Mutating a nanobody against an ArnR1-like winged helix-turn-helix domain

The starting design is a nanobody modelled against an ArnR1-like winged helix-turn-helix domain-containing protein from a Thermoplasmatales archaeon, with its CDR2 lying on target helices and its CDR3 reaching a loop and a strand. Every structure and every shift in binding here comes from computation, not experiment.

Target: MIEEVAEDILLALLVHNVENKGGWVGKDYLRIKVNNDIDDALSFLEKNGFIEIKDENHLRITESGISYILDRV

Starting nanobody: QVKLQESGGGLVQPGGSLRLSCASSVPIFRNYDMGWYRQAPGKQRELVAGIFYDGLIYYADSVKGRFTISRDDAKNTVFLQMNSLTTEDTAVYYCNADYVGPDAGPEYWGQGTQVTVSS

Co-folded model of the target and the binder:
Amino acid sequence: MIEEVAEDILLALLVHNVENKGGWVGKDYLRIKVNNDIDDALSFLEKNGFIEIKDENHLRITESGISYILDRV
Amino acid sequence: QVKLQESGGGLVQPGGSLRLSCASSVPIFRNYDMGWYRQAPGKQRELVAGIFYDGLIYYADSVKGRFTISRDDAKNTVFLQMNSLTTEDTAVYYCNADYVGPDAGPEYWGQGTQVTVSS
């Protein structure tokens, strides 16, 4: 459901954040890594401040997003 | 400024092959997601193959088994081998490099190379 897709997104962004020291992730690449439709989950995550979106096409996990996903896994 | 230059496009008969190259003016190894996109007239640009910073390789379903993406880091070049071409592969093909590092890294696009598959 949307919560599961949102968790998958946050985990992917967290791994990217660790591996690339906080770099941005392109939306196409995120969609491929999550292997799902991500649009509704991205809207949820942005609205709650768990991700930042730049140029409508690049994403990064926020400190709030990190705290959120770490409490759930 | 990073410059990406595509080459290898052209006119080819159905069933033929082409090899596209994307040369970069600067090193493009581990810090970039690299991709080949295509755009046919009247259609949206689509990602057809990608080779990502973490080693993941992606192919769109329409090209799986026919296209192969690769890179030669020593030559700062990414390739797209296109086999068994059909008229549906006719498009302008663009190379893309998307920086994955910590700075607000730029996304770079080549000018495109035309691939035309026609009898």
């Amino acid at each position: 459901m949307i919560e599961e897709v949102a968790e998958d997104i946050l985990l992917a962004l967290l791994v990217h954040n660790v591996e690339n020291k906080g770099g941005w992730v392109g939306k196409d690449y995120l969609r491929i890594k999550v292997n799902n439709d991500i649009d509704d989950a991205l809207s949820f995550l942005e609205k709650n401040g768990f991700i930042e979106i730049k140029d409508e096409n690049h994403l990064r996990i926020t400190e709030s997003g990190i705290s959120y996903i770490l409490d759930r896994v | 400024q990073v410059k990406l230059q595509e080459s290898g496009g052209g006119l080819v008969q159905p069933g033929g092959s082409l090899r596209l190259s994307c040369a970069s003016s600067v090193p493009i190894f581990r810090n970039y997601d690299m991709g080949w996109y295509r755009q046919a007239p009247g259609k949206q640009r689509e990602l057809v193959a990608g080779i990502f910073y973490d080693g993941l390789i992606y192919y769109a379903d329409s090209v799986k088994g026919r296209f192969t993406i690769s890179r030669d880091d020593a030559k700062n070049t990414v390739f797209l081998q296109m086999n068994s071409l059909t008229t549906e592969d006719t498009a302008v093909y663009y190379c893309n490099a998307d920086y994955v590092g910590p700075d607000a890294g730029p996304e770079y696009w080549g000018q495109g190379t035309q691939v035309t598959v026609s009898s």

Numbering runs sequentially along each chain, with no antibody scheme. In CDR2, Phe52, Leu56 and Tyr58 rest on the target's Tyr29, Ile32 and Lys33, and Asp54 forms a salt bridge with that lysine. The binder's Tyr53 lies along target His16, Glu19 and Asn20, while framework Tyr37 hydrogen-bonds to target Asp28. In CDR3, Asp98 hydrogen-bonds to the target's His58, Val100 meets His16 and Asn20, and Pro102 meets Lys21. Each design is compared with the parent sequence, the best one so far.

1. What does G35F do in CDR1? It is predicted to be harmful. The binder's Gly35 has no stable contact with the target, and with phenylalanine there the complex cannot be modelled reliably. A ring may not fit where there was only a hydrogen.

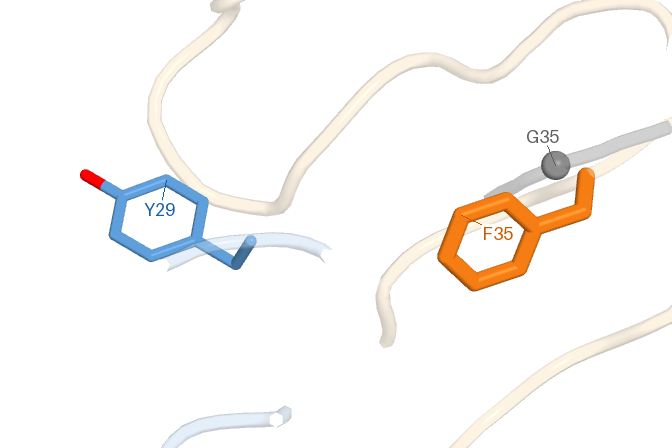
G35F near target Tyr29, with the old side chain gray, the new one orange and target residues blue. Each close-up shows one of several predicted models, with close polar atoms joined by dashes; a bond that most other predictions lack is treated as absent in the text.

2. How do Y99W and E107T fare together in CDR3? The design underperforms in silico. In the parent sequence, Tyr99 only grazes the target's Trp24 and Glu107 its His58. The mutant has no dependable binding arrangement, and neither mutation can be singled out as the cause.

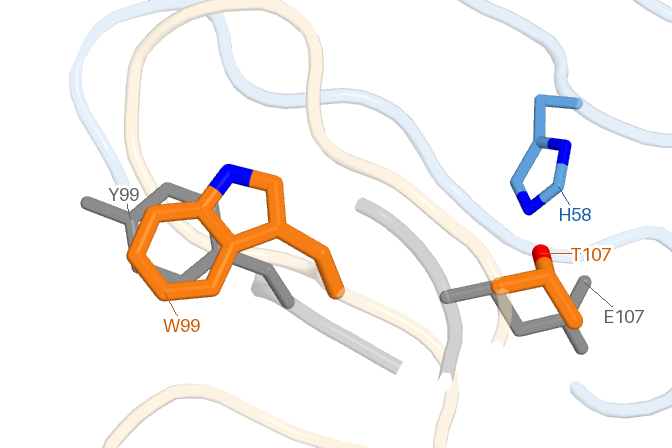
E107T and Y99W, with target His58.

3. What about I28N in CDR1 with A104G in CDR3? The pair is predicted to be helpful and enters the parent sequence. Binder position 28 makes no lasting target contact either way, and Gly104 skims the target's Trp24 and Lys54 just as alanine did. These contacts explain neither the gain nor which mutation supplies it.

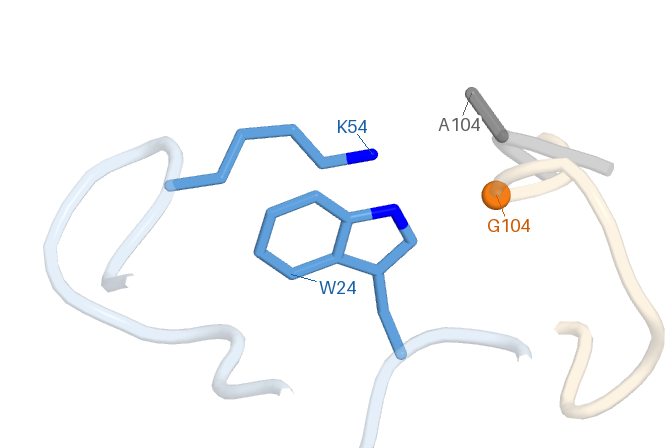
A104G, with target Trp24 and Lys54.

4. What follows from D103W and G104L in CDR3? Together they are predicted to destabilize the complex. Position 103 trades a faint contact with target Gly23 for one with Trp24, and Leu104 now presses on the target's Trp24, Lys54 and His58. But the binder's Tyr53 leaves Asn20, so the added bulk may shift the nanobody at the expense of existing packing.

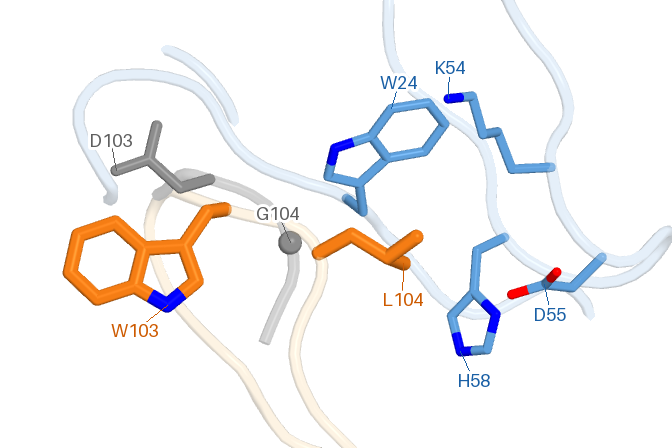
G104L and D103W, with target Trp24, Lys54, Asp55 and His58.

5. How does the design respond to F52G in CDR2? The mutation is predicted to be severely damaging. Phe52 lies against the target's Tyr29 and Ile32, and with glycine no reliable placement emerges. Those aromatic and aliphatic side chains suit a hydrophobic partner, and removing the ring probably leaves a gap.

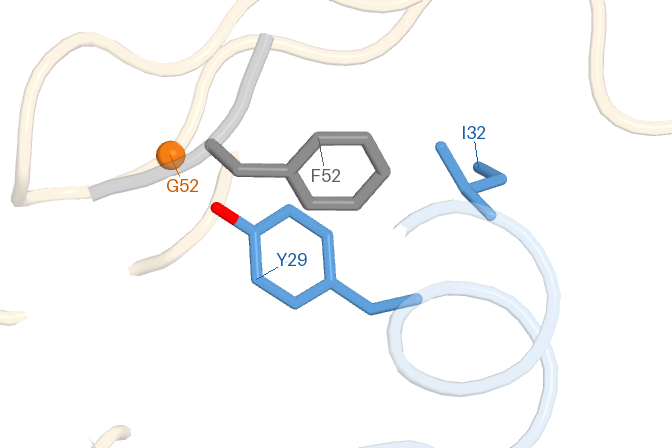
F52G, with target Tyr29 and Ile32.

6. What is the effect of G101Q in CDR3? This design is inferior by the score, and the parent sequence stands. Gly101 brushes the target's Asn20, Gly23 and Trp24, whereas glutamine brushes only Gly23. In this model the longer side chain finds no firm partner.

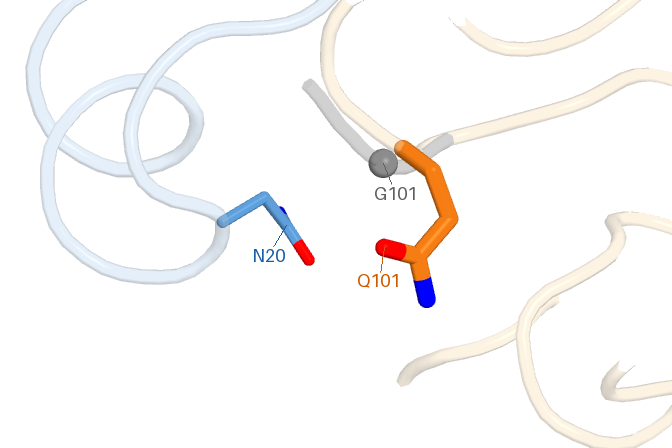
G101Q, with target Asn20.

7. Where does D54I in CDR2 lead? It is predicted to destabilize the complex greatly. Asp54 packs against and hydrogen-bonds to the target's Tyr29, besides pairing with the positive charge of Lys33. Isoleucine's side chain can form neither polar bond, which may be why the model settles on no trustworthy arrangement.

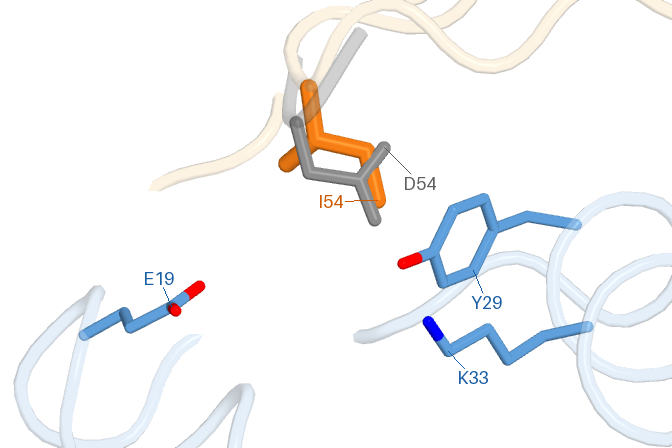
D54I, with target Glu19, Tyr29 and Lys33.

8. And D54K, at the same position? It underperforms the parent sequence in silico. Lysine gives up the interactions with target Tyr29 and Lys33 for a glancing contact with Glu19. With a hydrophobic and a positive residue both falling short, the site appears to favor a negative hydrogen-bond acceptor.

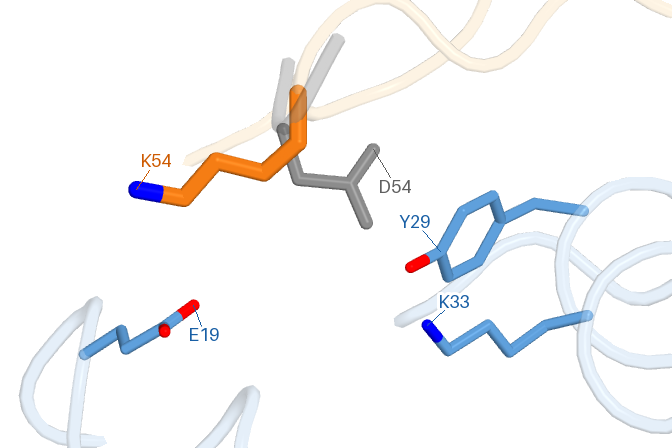
D54K, with target Glu19, Tyr29 and Lys33.

9. What does P106D bring to CDR3? It is predicted to be advantageous and is carried forward. Neither proline nor aspartate holds a contact with the target, so direct interactions do not explain this. A freer backbone or the added charge might act indirectly.

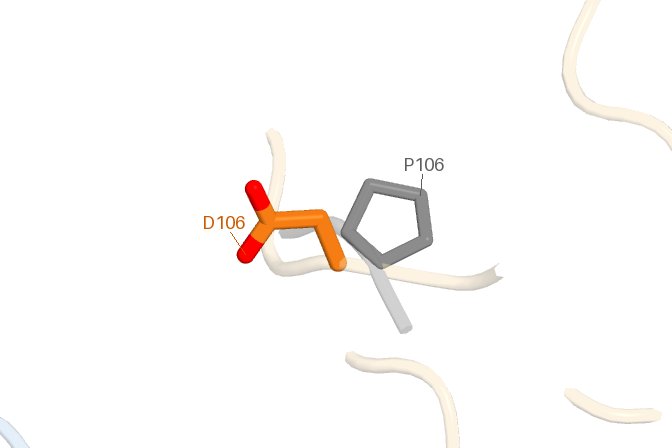
P106D, with no target residue near enough to be drawn.

10. How does Y58Q in CDR2 compare? It is far inferior by the score. Glutamine still meets the target's Ile32, but nearby the binder's Tyr37 loses its hydrogen bond to Asp28 and Leu47 slips off that residue. Binder Tyr53 also leaves Glu19, although it and the Val100 backbone gain hydrogen bonds to His16. The broad ring probably seats the nanobody in a way that a flexible amide cannot.

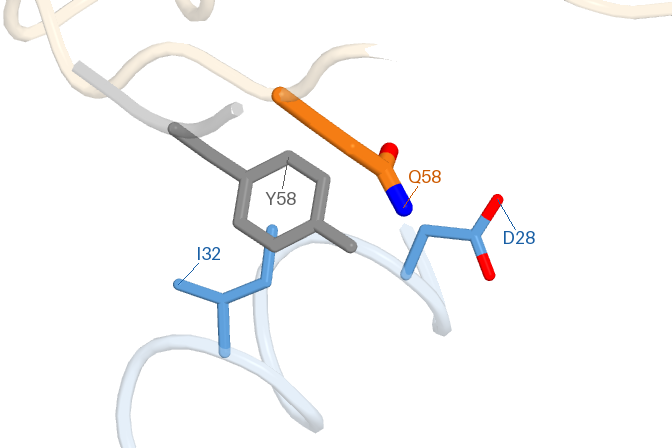
Y58Q, with target Asp28 and Ile32.

11. What does G101Q do with Asp106 present? Now it outperforms the parent sequence in silico and is kept. Where glycine merely skimmed the target, Gln101 packs against Asn20, and neighboring Pro102 gains packing on target Lys21 and Gly23, though Glu107 loses its packing on His58. The two G101Q designs differ only at position 106, suggesting that glutamine helps when the surrounding loop lets it reach Asn20.

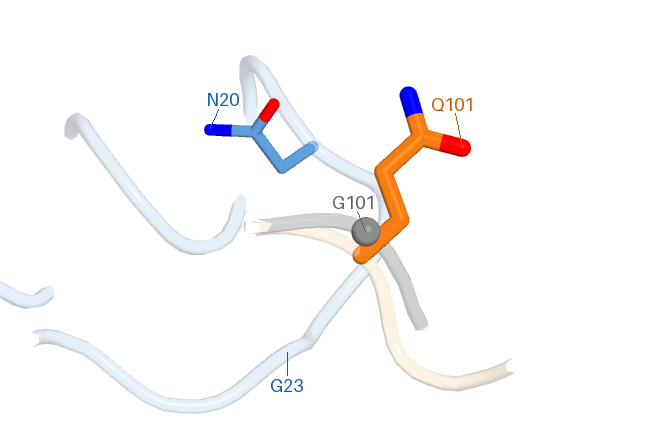
G101Q, with target Asn20 and Gly23.

12. What happens with D98L in CDR3? It is predicted to be very harmful. Leucine keeps aspartate's packing on the target's His58 but cannot keep the hydrogen bond. The binder's Val100 and Gln101 both leave Asn20, and Tyr53 exchanges packing on Glu19 for a hydrogen bond to Asn20. The bond to His58 plausibly holds CDR3 in position.

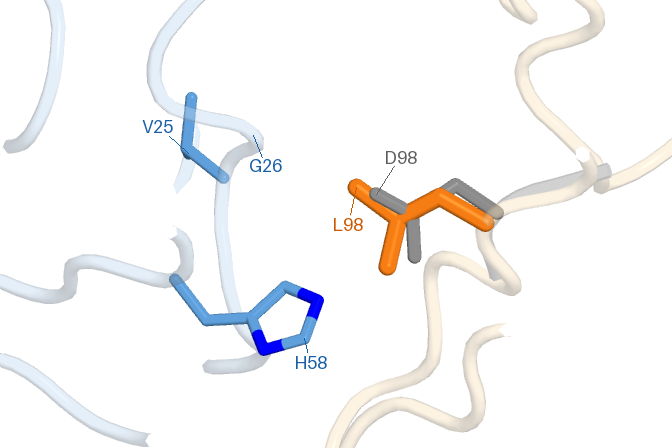
D98L, with target Val25, Gly26 and His58.

13. How does Y53H fare in CDR2? It underperforms by a wide margin in silico. Tyr53 spans the target's His16, Glu19, Asn20 and Tyr29 and hydrogen-bonds to Glu19. Histidine retains only Tyr29, and the binder's Val100 also comes off Asn20. The smaller ring seems to lack the reach of tyrosine and its hydroxyl.

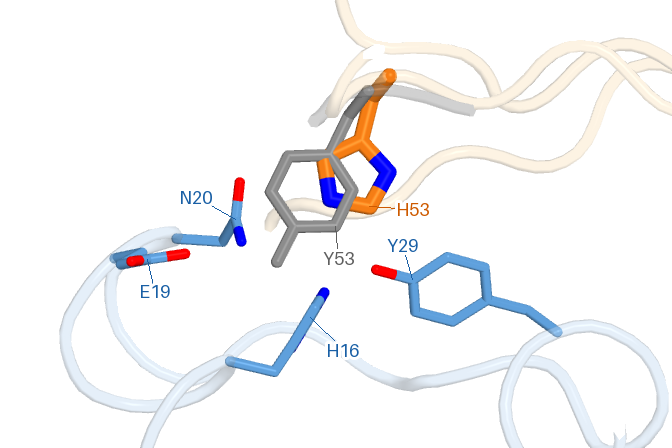
Y53H, with target His16, Glu19, Asn20 and Tyr29.

14. What of F52I in CDR2 combined with V100L in CDR3? The pair is predicted to be highly damaging. Ile52 still contacts the target's Tyr29 and Ile32, while position 100 moves from Asn20 to His16. Binder Asp33 and the Gly35 backbone engage Tyr29, and Leu47 reaches Ile32, but Tyr53 loses its packing on Glu19, Asn20 and Tyr29. Even these hydrophobic swaps appear to reseat the nanobody, though their separate effects are unknown.

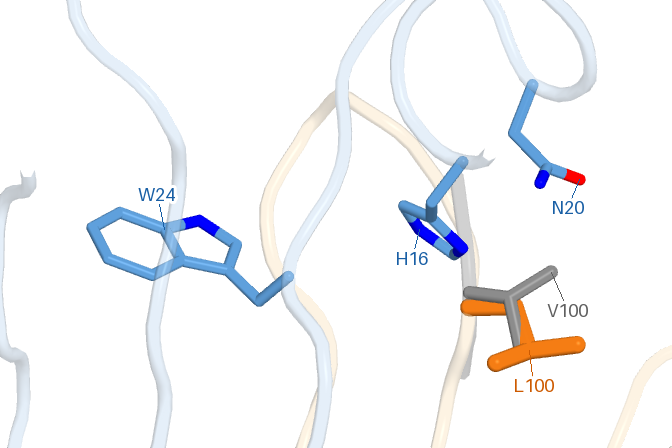
V100L, with target His16, Asn20 and Trp24.

15. What does D33W do in CDR1? It is predicted to destabilize the complex severely. The binder's Asp33 sits just within reach of target Tyr29, and the tryptophan design cannot be placed with any certainty. The bulky indole may crowd this spot.

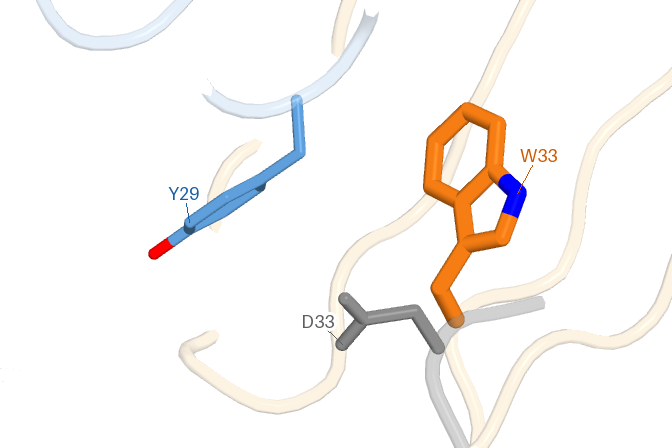
D33W, with target Tyr29.

16. And D33N? It is inferior to the parent sequence by the score. Asparagine packs more firmly on target Tyr29, the binder's Tyr53 and Val100 backbone gain hydrogen bonds to Asn20 and His16 respectively, and Glu107 settles on His58. Yet Tyr53 loses packing on His16 and Glu19, as does Val100 on Asn20. Since asparagine is about the size of aspartate, charge may matter here as well as bulk.

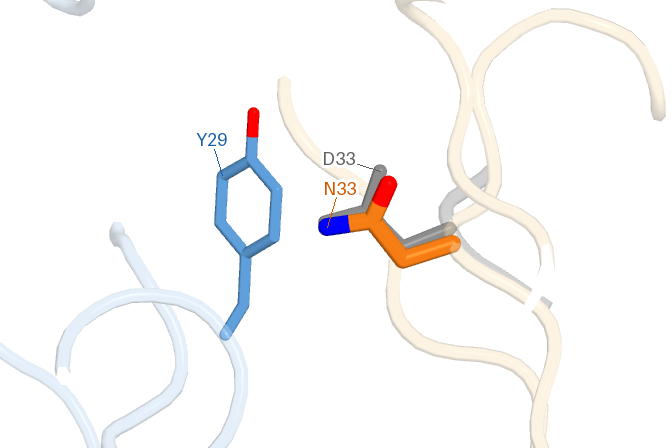
D33N, with target Tyr29.

17. What comes of E107M in CDR3? It is predicted to be strongly harmful. Glutamate lightly touches the target's His58, and methionine just as lightly touches Asn57. Farther off, binder Tyr53 gains a hydrogen bond to Asn20 but loses packing on Glu19 and Tyr29, and Val100 leaves Asn20. The local contacts hardly explain so large an effect, which may come from a change in loop shape or charge.

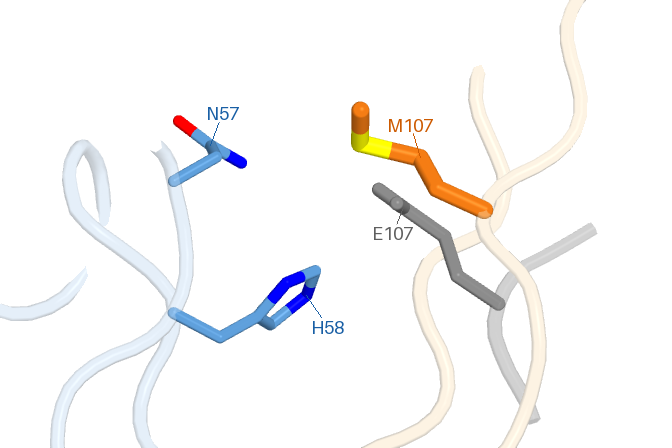
E107M, with target Asn57 and His58.

The best design overall is design 11, carrying I28N, G101Q, A104G and P106D. It is far superior to the start by the score, and its interface is modelled with confidence.

Final nanobody: QVKLQESGGGLVQPGGSLRLSCASSVPNFRNYDMGWYRQAPGKQRELVAGIFYDGLIYYADSVKGRFTISRDDAKNTVFLQMNSLTTEDTAVYYCNADYVQPDGGDEYWGQGTQVTVSS

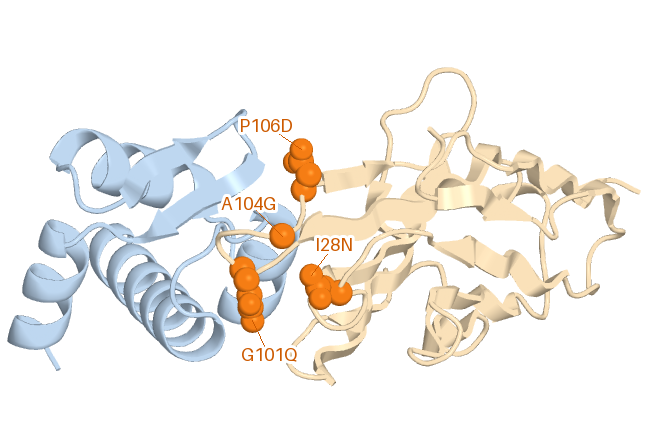
The whole final complex, with the target pale blue, the binder pale orange and side chains that differ from the start as orange spheres.

So what does this target want from a binder? The predictions favor an aromatic CDR2: Phe52 on the target's Tyr29 and Ile32, Tyr58 on Ile32, and Tyr53 reaching across His16, Glu19, Asn20 and Tyr29. They also favor two aspartates, Asp54 for target Tyr29 and Lys33, and Asp98 for His58. Framework Tyr37 and Leu47 support this arrangement at target Asp28. In CDR3, Val100 and Gln101 cover the target's Asn20 and Pro102 lies on the Lys21 to Gly23 loop, with glutamine favored only alongside Asp106.

The predictions argue against shrinking the aromatic residues, replacing the acidic ones at binder positions 33, 54, 98 and 107, or adding bulk at 33, at 35, or at 103 and 104 together. New contacts are a poor trade in these models when Tyr53 loses its packing on the target's helices.